Target, Immunity protein 53 from Pseudomonadota: MRDPDHLAWLANWYGLQCDGDWEHQDGIRIETLDNPGWMVTVSLTGTELEARAFTATGSGETMGGDGDPKTRWHDCQVASGEFRGACGVFDLGRVLGIFRDWAESRPG

Starting nanobody: QVQLVESGGGLVQPGRSLRLSCAASGYTDSIHYMAWYRQAPGKQRELVASIFYLGPTYYADSVKGRFTISRDNGKNTVYLQMNSLKPEDTAVYYCNVEGNEYWGQGTQVTVSS

Predicted structure:
Amino acid sequence: MRDPDHLAWLANWYGLQCDGDWEHQDGIRIETLDNPGWMVTVSLTGTELEARAFTATGSGETMGGDGDPKTRWHDCQVASGEFRGACGVFDLGRVLGIFRDWAESRPG
Amino acid sequence: QVQLVESGGGLVQPGRSLRLSCAASGYTDSIHYMAWYRQAPGKQRELVASIFYLGPTYYADSVKGRFTISRDNGKNTVYLQMNSLKPEDTAVYYCNVEGNEYWGQGTQVTVSS
């Protein structure tokens, strides 16, 4: 089964936000975590998502990586003008998908 | 401006417990990532435990089963319950939030006979 290409989607979304200023602030960061895992940070300031509600979404009180890179987990929130998604080694696509689904949703 | 205030350290005998607290101020929203690090003399600062907003945790192998991290999201406060303390746990303990460059003064934990 082919996974959705969330990376290509993110690249296009990023391109649409570039106006000569936004991409010089924080833009988008994808970094590794010591858990192990990933952290995705997307600046929302100046984007259409800045005021859009996001309900914190994640795996909850599961282990966030106990040194085992196979442990699946994620924790996503919007705060301080940023989307922040942390996750396990094999969960980056899940976090990018959560961001995409939120960005493409139109609250009622 | 962000401020981090650690407390709860002390001198204890091996096998005893301590509970550390760290209050983070200067934030208007909930904090996503909160963590405890420690630094023993002559060593690099190392991650001890971390916790994300909805509860996923990480523990260094050296403390698993003995230490428990928790947080109070309403107070932007993170805790470290340290049980079965060993001399090897002797260090200055620092909290950190969001991985930023701000560190408090830390709280000394000394475990010795």
């Amino acid at each position: 089964m082919r996974d959705p290409d969330h990376l290509a989607w993110l690249a296009n979304w990023y391109g649409l936000q570039c106006d000569g200023d936004w991409e010089h602030q924080d833009g988008i960061r994808i970094e590794t975590l010591d858990n192990p895992g990933w952290m995705v940070t997307v600046s929302l300031t100046g984007t259409e998502l800045e005021a859009r509600a996001f309900t914190a979404t994640g795996s909850g009180e599961t282990m966030g990586g106990d040194g085992d890179p196979k442990t699946r987990w994620h924790d996503c929130q919007v705060a301080s003008g940023e989307f922040r998604g942390a996750c396990g080694v094999f969960d980056l696509g899940r976090v990018l998908g959560i961001f995409r689904d939120w960005a493409e949703s139109r609250p009622g | 401006q962000v401020q981090l205030v650690e407390s709860g350290g002390g001198l204890v005998q091996p096998g005893r417990s301590l509970r550390l607290s760290c209050a983070a101020s200067g934030y208007t929203d909930s904090i996503h990532y909160m963590a405890w690090y420690r630094q023993a003399p002559g060593k690099q600062r190392e991650l001890v435990a971390s916790i994300f907003y909805l509860g996923p945790t990480y523990y260094a192998d050296s403390v698993k089963g003995r230490f428990t991290i928790s947080r109070d999201n309403g107070k932007n406060t993170v805790y470290l319950q340290m049980n079965s303390l060993k001399p090897e746990d002797t260090a200055v303990y620092y909290c950190n939030v969001e991985g930023n460059e701000y560190w408090g003064q830390g709280t000394q934990v000394t475990v010795s006979s």

The site combines target strands carrying L33, M39, D75, Q77 and R84 with neighboring loops, including D34–N35 and A56–D66. The nanobody meets it mainly through its CDR1 and CDR2 loops. Numbering runs sequentially along each chain, without an antibody scheme. All structures and outcomes here are computed, and none has been tested experimentally.

## Trial 1: Positions 53 and 55

Q: In CDR2, Y53 rests against target A56 and Q77, while G55 grazes target G60–T62 and D75. What do Y53→L and G55→D do?

A: The variant ranks far below the start, which remains the working design. No reliable pose emerges. Aspartate may be repelled by the target's acidic E61 and D75.

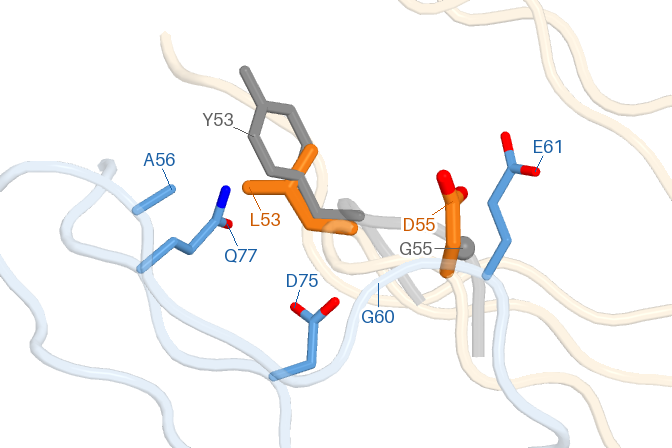
Y53→L and G55→D on the earlier pose near target A56, E61, D75 and Q77, with old side chains gray, new ones orange and target residues blue. Each close-up shows one of several predicted models, with close polar atoms joined by dashes; the discussion ignores those that don't recur across predictions.

## Trial 2: Positions 50 and 52

Q: CDR2's S50 brushes target N35, and F52 nestles among target L33, M39, W73, D75 and A86. How do S50→A and F52→Y fare?

A: They rank lower, with no dependable placement. Tyrosine's hydroxyl may fit poorly in this largely hydrophobic patch, though losing serine's could also matter.

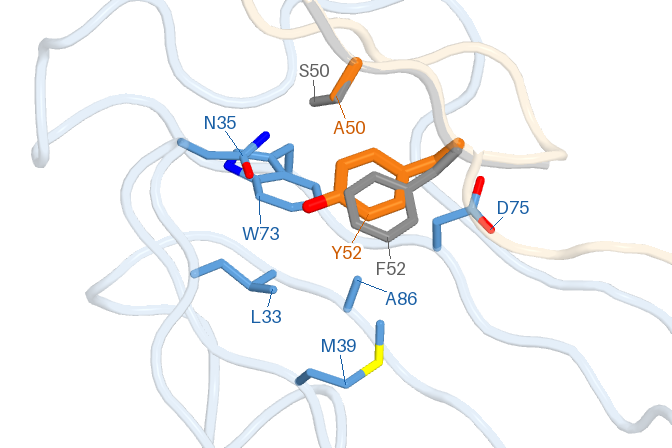
S50→A and F52→Y on the earlier pose, near target L33, N35 and W73.

## Trial 3: Positions 32 and 58

Q: CDR1's H32 lies against target M39, R84 and G85 and hydrogen-bonds to D75 and Q77. CDR2's Y58 touches target N35. What about H32→F with Y58→L?

A: The pair ranks higher and is kept. F32 gives up the hydrogen bonds but retains the packing and adds target A86, suggesting that covering this surface matters more. L58 reaches target D34 as well as N35, and framework K64 gains a salt bridge to target D66. Either replacement could be responsible.

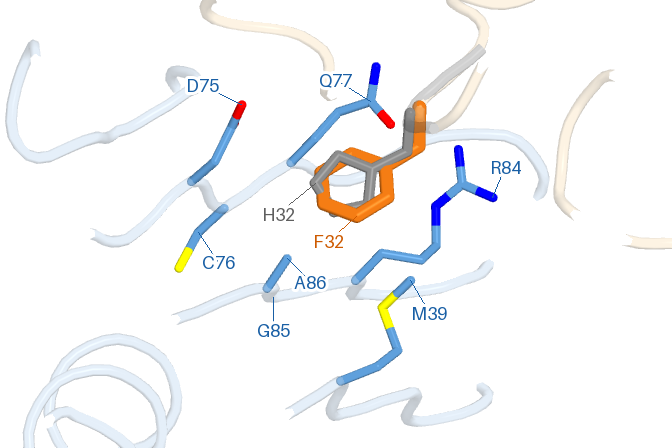
H32→F among target M39, D75, Q77, R84 and A86.

## Trial 4: Positions 32 and 57

Q: F32 now covers the target strands, while CDR2's T57 hydrogen-bonds to the backbone of target T62 and G64. What follows from F32→L and T57→W?

A: This ranks far worse, and its pose is uncertain. Leucine may cover the strands less well than a flat ring, or tryptophan may crowd the loop.

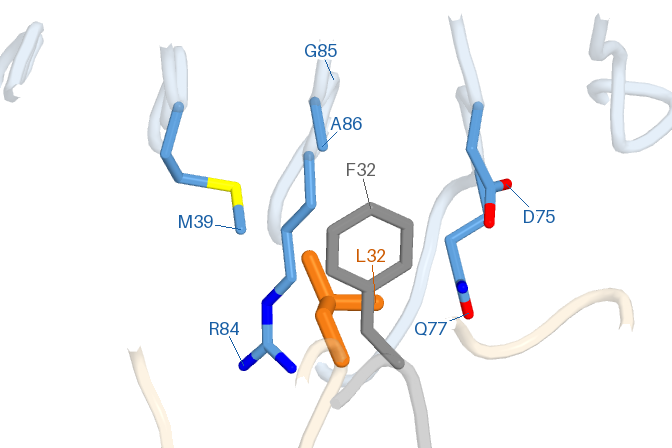
F32→L beside target M39, Q77 and R84.

## Trial 5: Positions 32 and 56

Q: F32 touches target M39 and R84–A86, and CDR2's P56 leans on target W73 and D75. How does F32→H with P56→I compare?

A: It ranks far lower, without a trustworthy pose. Histidine is accommodated in the starting design, so suspicion falls more on isoleucine, a bulky hydrophobe beside the target's charged D75.

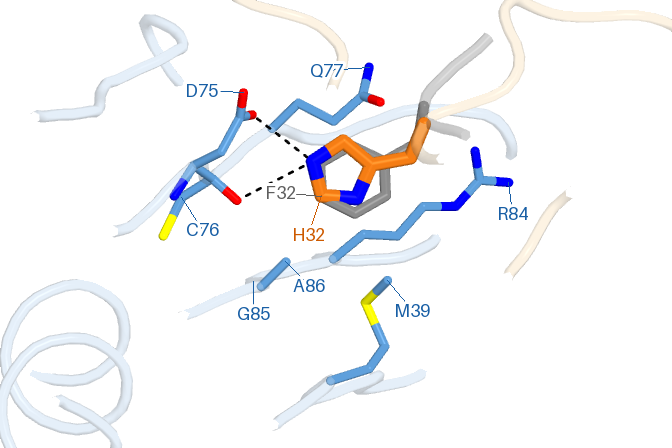
F32→H beside target M39, D75 and Q77.

## Trial 6: Positions 52 and 57

Q: F52 occupies the patch around target L33 and W73, and binder T57 holds the target loop's backbone. What happens with F52→Y and T57→I?

A: The result ranks far worse and cannot be placed reliably. Both trials containing Y52 lose ground, although neither isolates it. Isoleucine also removes threonine's hydrogen-bonding hydroxyl.

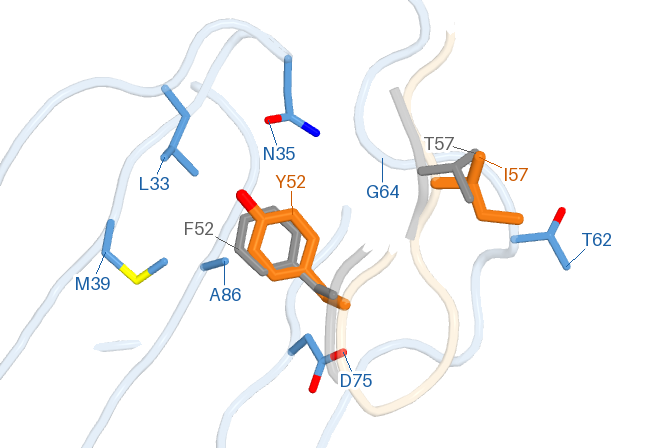
F52→Y and T57→I near target L33, M39, T62 and G64.

## Trial 7: Positions 30 and 52

Q: CDR1's S30 skims target Q77, A79 and R84, while F52 presses against target L33, W73 and A86. Where do S30→M and F52→L land?

A: They rank far lower, leaving no clear pose to inspect. The patch may need phenylalanine's broad ring, though methionine's added bulk could contribute.

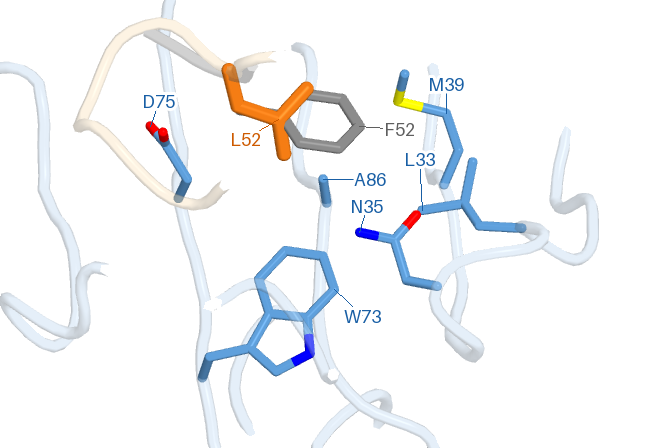
F52→L on the earlier pose, among target L33, M39, W73 and A86.

## Trial 8: Positions 59 and 99

Q: CDR2's Y59 only grazes target D66, and CDR3's G99 has no lasting contact. What comes of Y59→H and G99→K?

A: This ranks better and becomes the working design. H59 still grazes target D66, and K99 lightly meets target L33 and M39. Such faint contacts do not explain the gain.

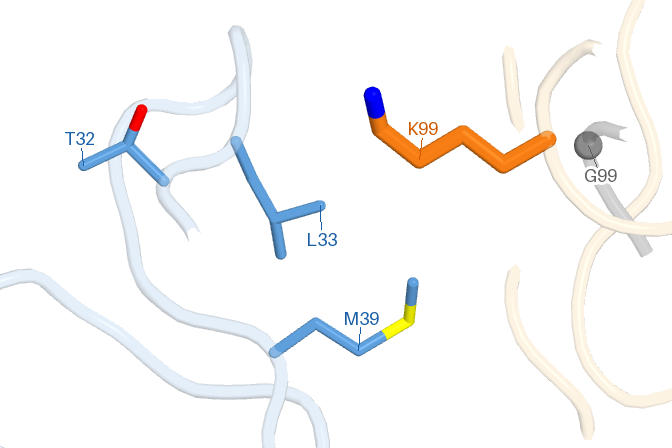
G99→K near target T32, L33 and M39.

## Trial 9: Positions 54 and 56

Q: CDR2's L54 contacts target A56, T57 and D75, while P56 sits against target W73 and D75. What about L54→A and P56→T?

A: Together they rank higher, and both carry forward. The pose shifts, with T56 hydrogen-bonding to target D75 and the backbone of S59 and H74. Threonine offers a hydroxyl and a backbone NH that proline lacks, a plausible advantage. A54 preserves the backbone bond to target D75, and CDR1 gains polar contacts with target Q77 and R84, although binder T57 loses some loop bonds.

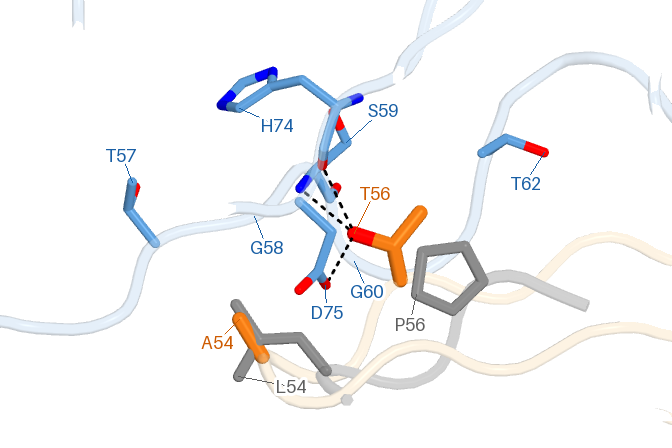
L54→A and P56→T near target T57, S59, H74 and D75.

## Trial 10: Positions 53 and 59

Q: Y53 lies against target A56 and Q77, and H59 now bonds backbone to backbone with target D66. How do Y53→G and H59→Y fare?

A: They rank better and join the working design. G53's backbone hydrogen-bonds to target D75 and Q77. Y59 rests on target M63 and pairs with the backbone of G64–D66. Glycine may let CDR2 settle closer while tyrosine supports the target loop, apparently outweighing lost CDR1 bonds.

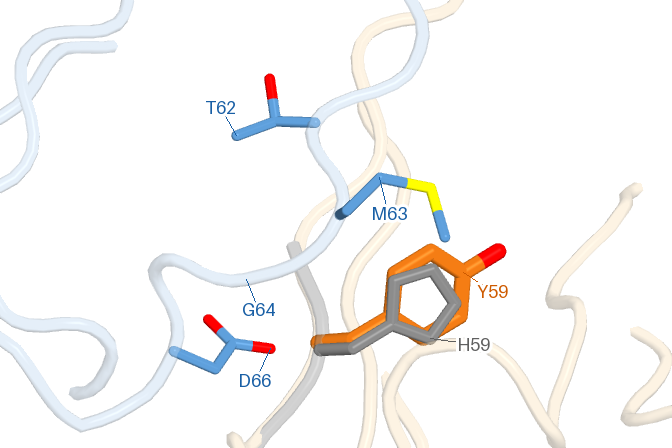
H59→Y beside target T62, M63, G64 and D66.

## Trial 11: Positions 55 and 57

Q: Through their backbones, binder G55 bonds to target D75, and binder T57 to target G60 and T62. What do G55→Y and T57→K do?

A: The variant ranks lower. Y55 makes only glancing contacts, while K57 meets target E61 and bonds to M63's backbone. Binder G53 loses its bonds to target D75 and Q77, suggesting that the larger residues disturb CDR2's close fit.

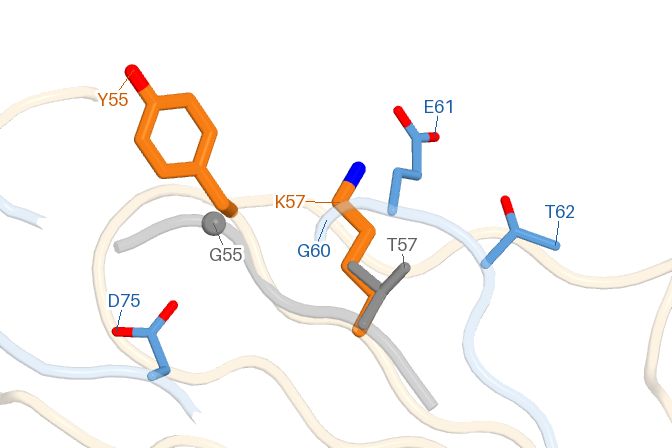
G55→Y and T57→K near target G60, E61, T62 and D75.

## Trial 12: Positions 29 and 54

Q: CDR1's D29 touches target S80, and A54 touches target A56 and T57 while bonding to D75. How does D29→N with A54→W compare?

A: It ranks worse. N29 keeps the same contact, and W54 extends to target G58 and G60 and bonds to A56's backbone. However, binder Y59 loses backbone bonds to target G65 and D66, perhaps because tryptophan displaces the loop.

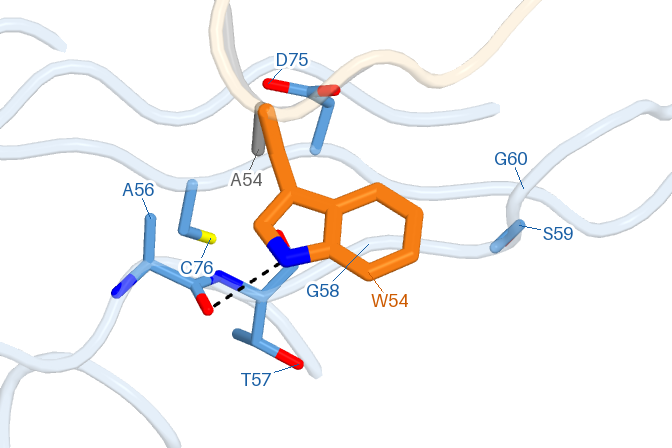
A54→W along target A56–G60 and D75.

## Trial 13: Positions 54 and 58

Q: A54 sits by target A56 and T57, and L58 now fits among target N35, T62, G65, D66 and W73. What if A54→L and L58→Y restore the starting residues?

A: The design ranks far lower. L54 adds packing against target D75, but Y58 lacks leucine's contacts with target T62 and W73, and binder L47 and S50 lose interactions with target N35. Tyrosine may be too large for this arrangement.

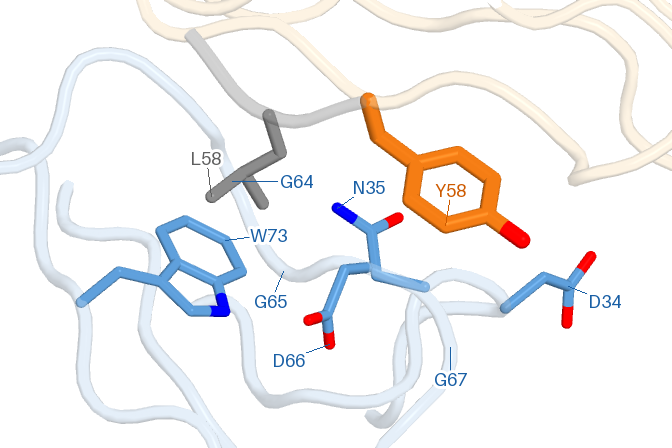
L58→Y among target N35, G65, D66 and W73.

## Trial 14: Positions 32 and 55

Q: F32 spans the strands around target M39 and R84, and G55's backbone bonds to target D75. What follows from F32→V and G55→E?

A: This pair ranks far worse, with no convincing pose. Valine probably covers too little surface, and glutamate would bring negative charge near target D75.

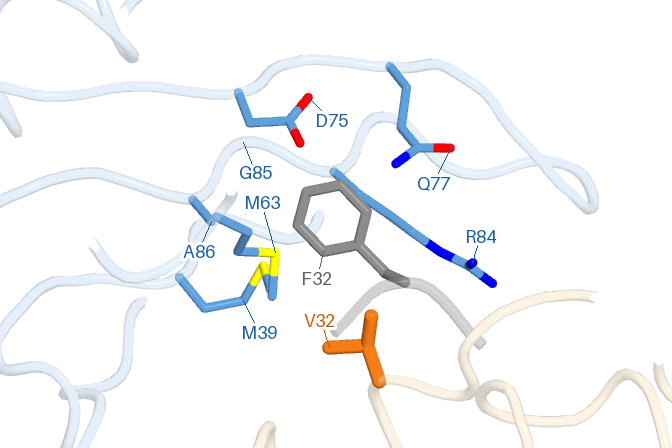
F32→V near target M39, D75, Q77 and R84.

## Trial 15: Positions 50 and 59

Q: S50 hydrogen-bonds to target N35 and D66, and Y59 runs along target M63–D66. Where do S50→Y and Y59→N land?

A: They rank far below the working design. Y50 bonds to target D34 and leans on N35, losing serine's bonds, while N59 only brushes the loop. Crowding at 50 or the missing ring at 59 could loosen the backbone pairing.

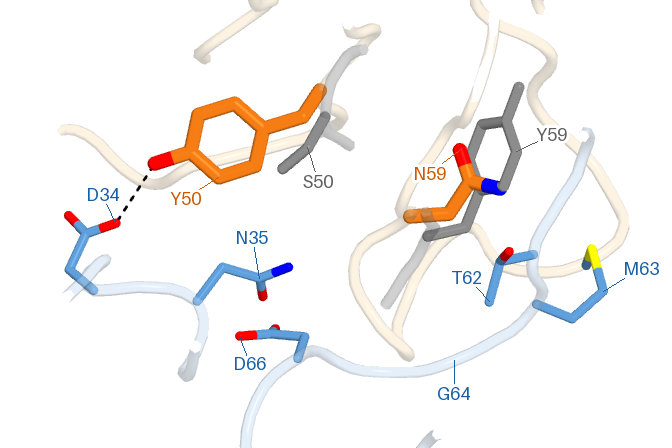
S50→Y and Y59→N near target D34, N35, M63 and D66.

## Trial 16: Positions 52 and 58

Q: F52 contacts target L33, W73, D75 and A86, while L58 links target W73 with the nearby loops. What happens with F52→Q and L58→A?

A: The variant ranks far lower, and its placement is unresolved. Making one side chain polar and shortening the other probably strips hydrophobic packing from around target W73.

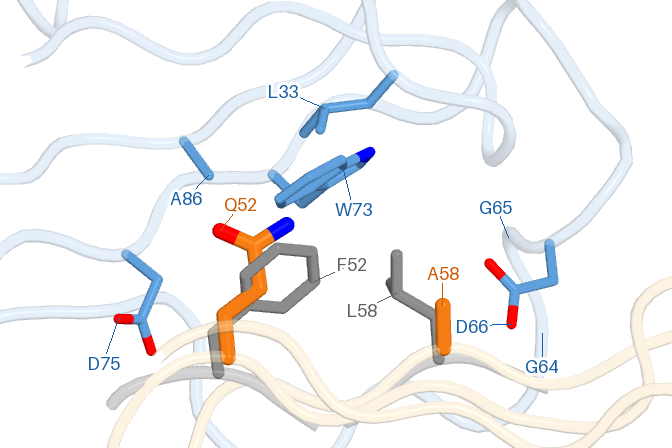
F52→Q and L58→A on the earlier pose, near target L33, D66, W73 and A86.

## What this target wants

The best design comes from trial 10 and ranks far higher than the start, with a confidently predicted interface. It carries H32→F, Y53→G, L54→A, P56→T, Y58→L and G99→K, with position 59 back to tyrosine.

Final nanobody: QVQLVESGGGLVQPGRSLRLSCAASGYTDSIFYMAWYRQAPGKQRELVASIFGAGTTLYADSVKGRFTISRDNGKNTVYLQMNSLKPEDTAVYYCNVEKNEYWGQGTQVTVSS

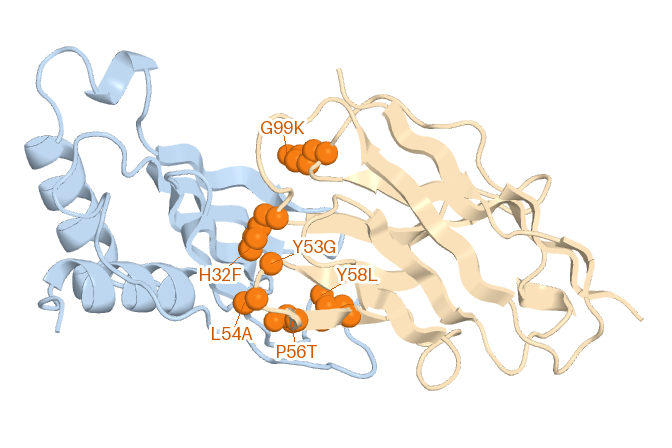
The final complex, with the target pale blue, the binder pale orange and side chains that differ from the start as orange spheres.

Because the replacements come in pairs, individual preferences are inferences. The predictions favor phenylalanine at binder positions 32 and 52, covering the target strands, with leucine at 58 against target W73 and tyrosine at 59 against target M63.

They also favor a compact G53–A54–G55–T56 stretch, whose backbone and threonine hydroxyl surround target D75 with hydrogen bonds. Small polar residues suit binder positions 50 and 57 beside the target loops. At the edge, binder K99 forms a modeled salt bridge with target E31.

The predictions argue against replacing either phenylalanine, adding bulk at 50 or 54–57, putting an acid at 55, or gaining side-chain contacts at the expense of CDR2's backbone hydrogen bonds.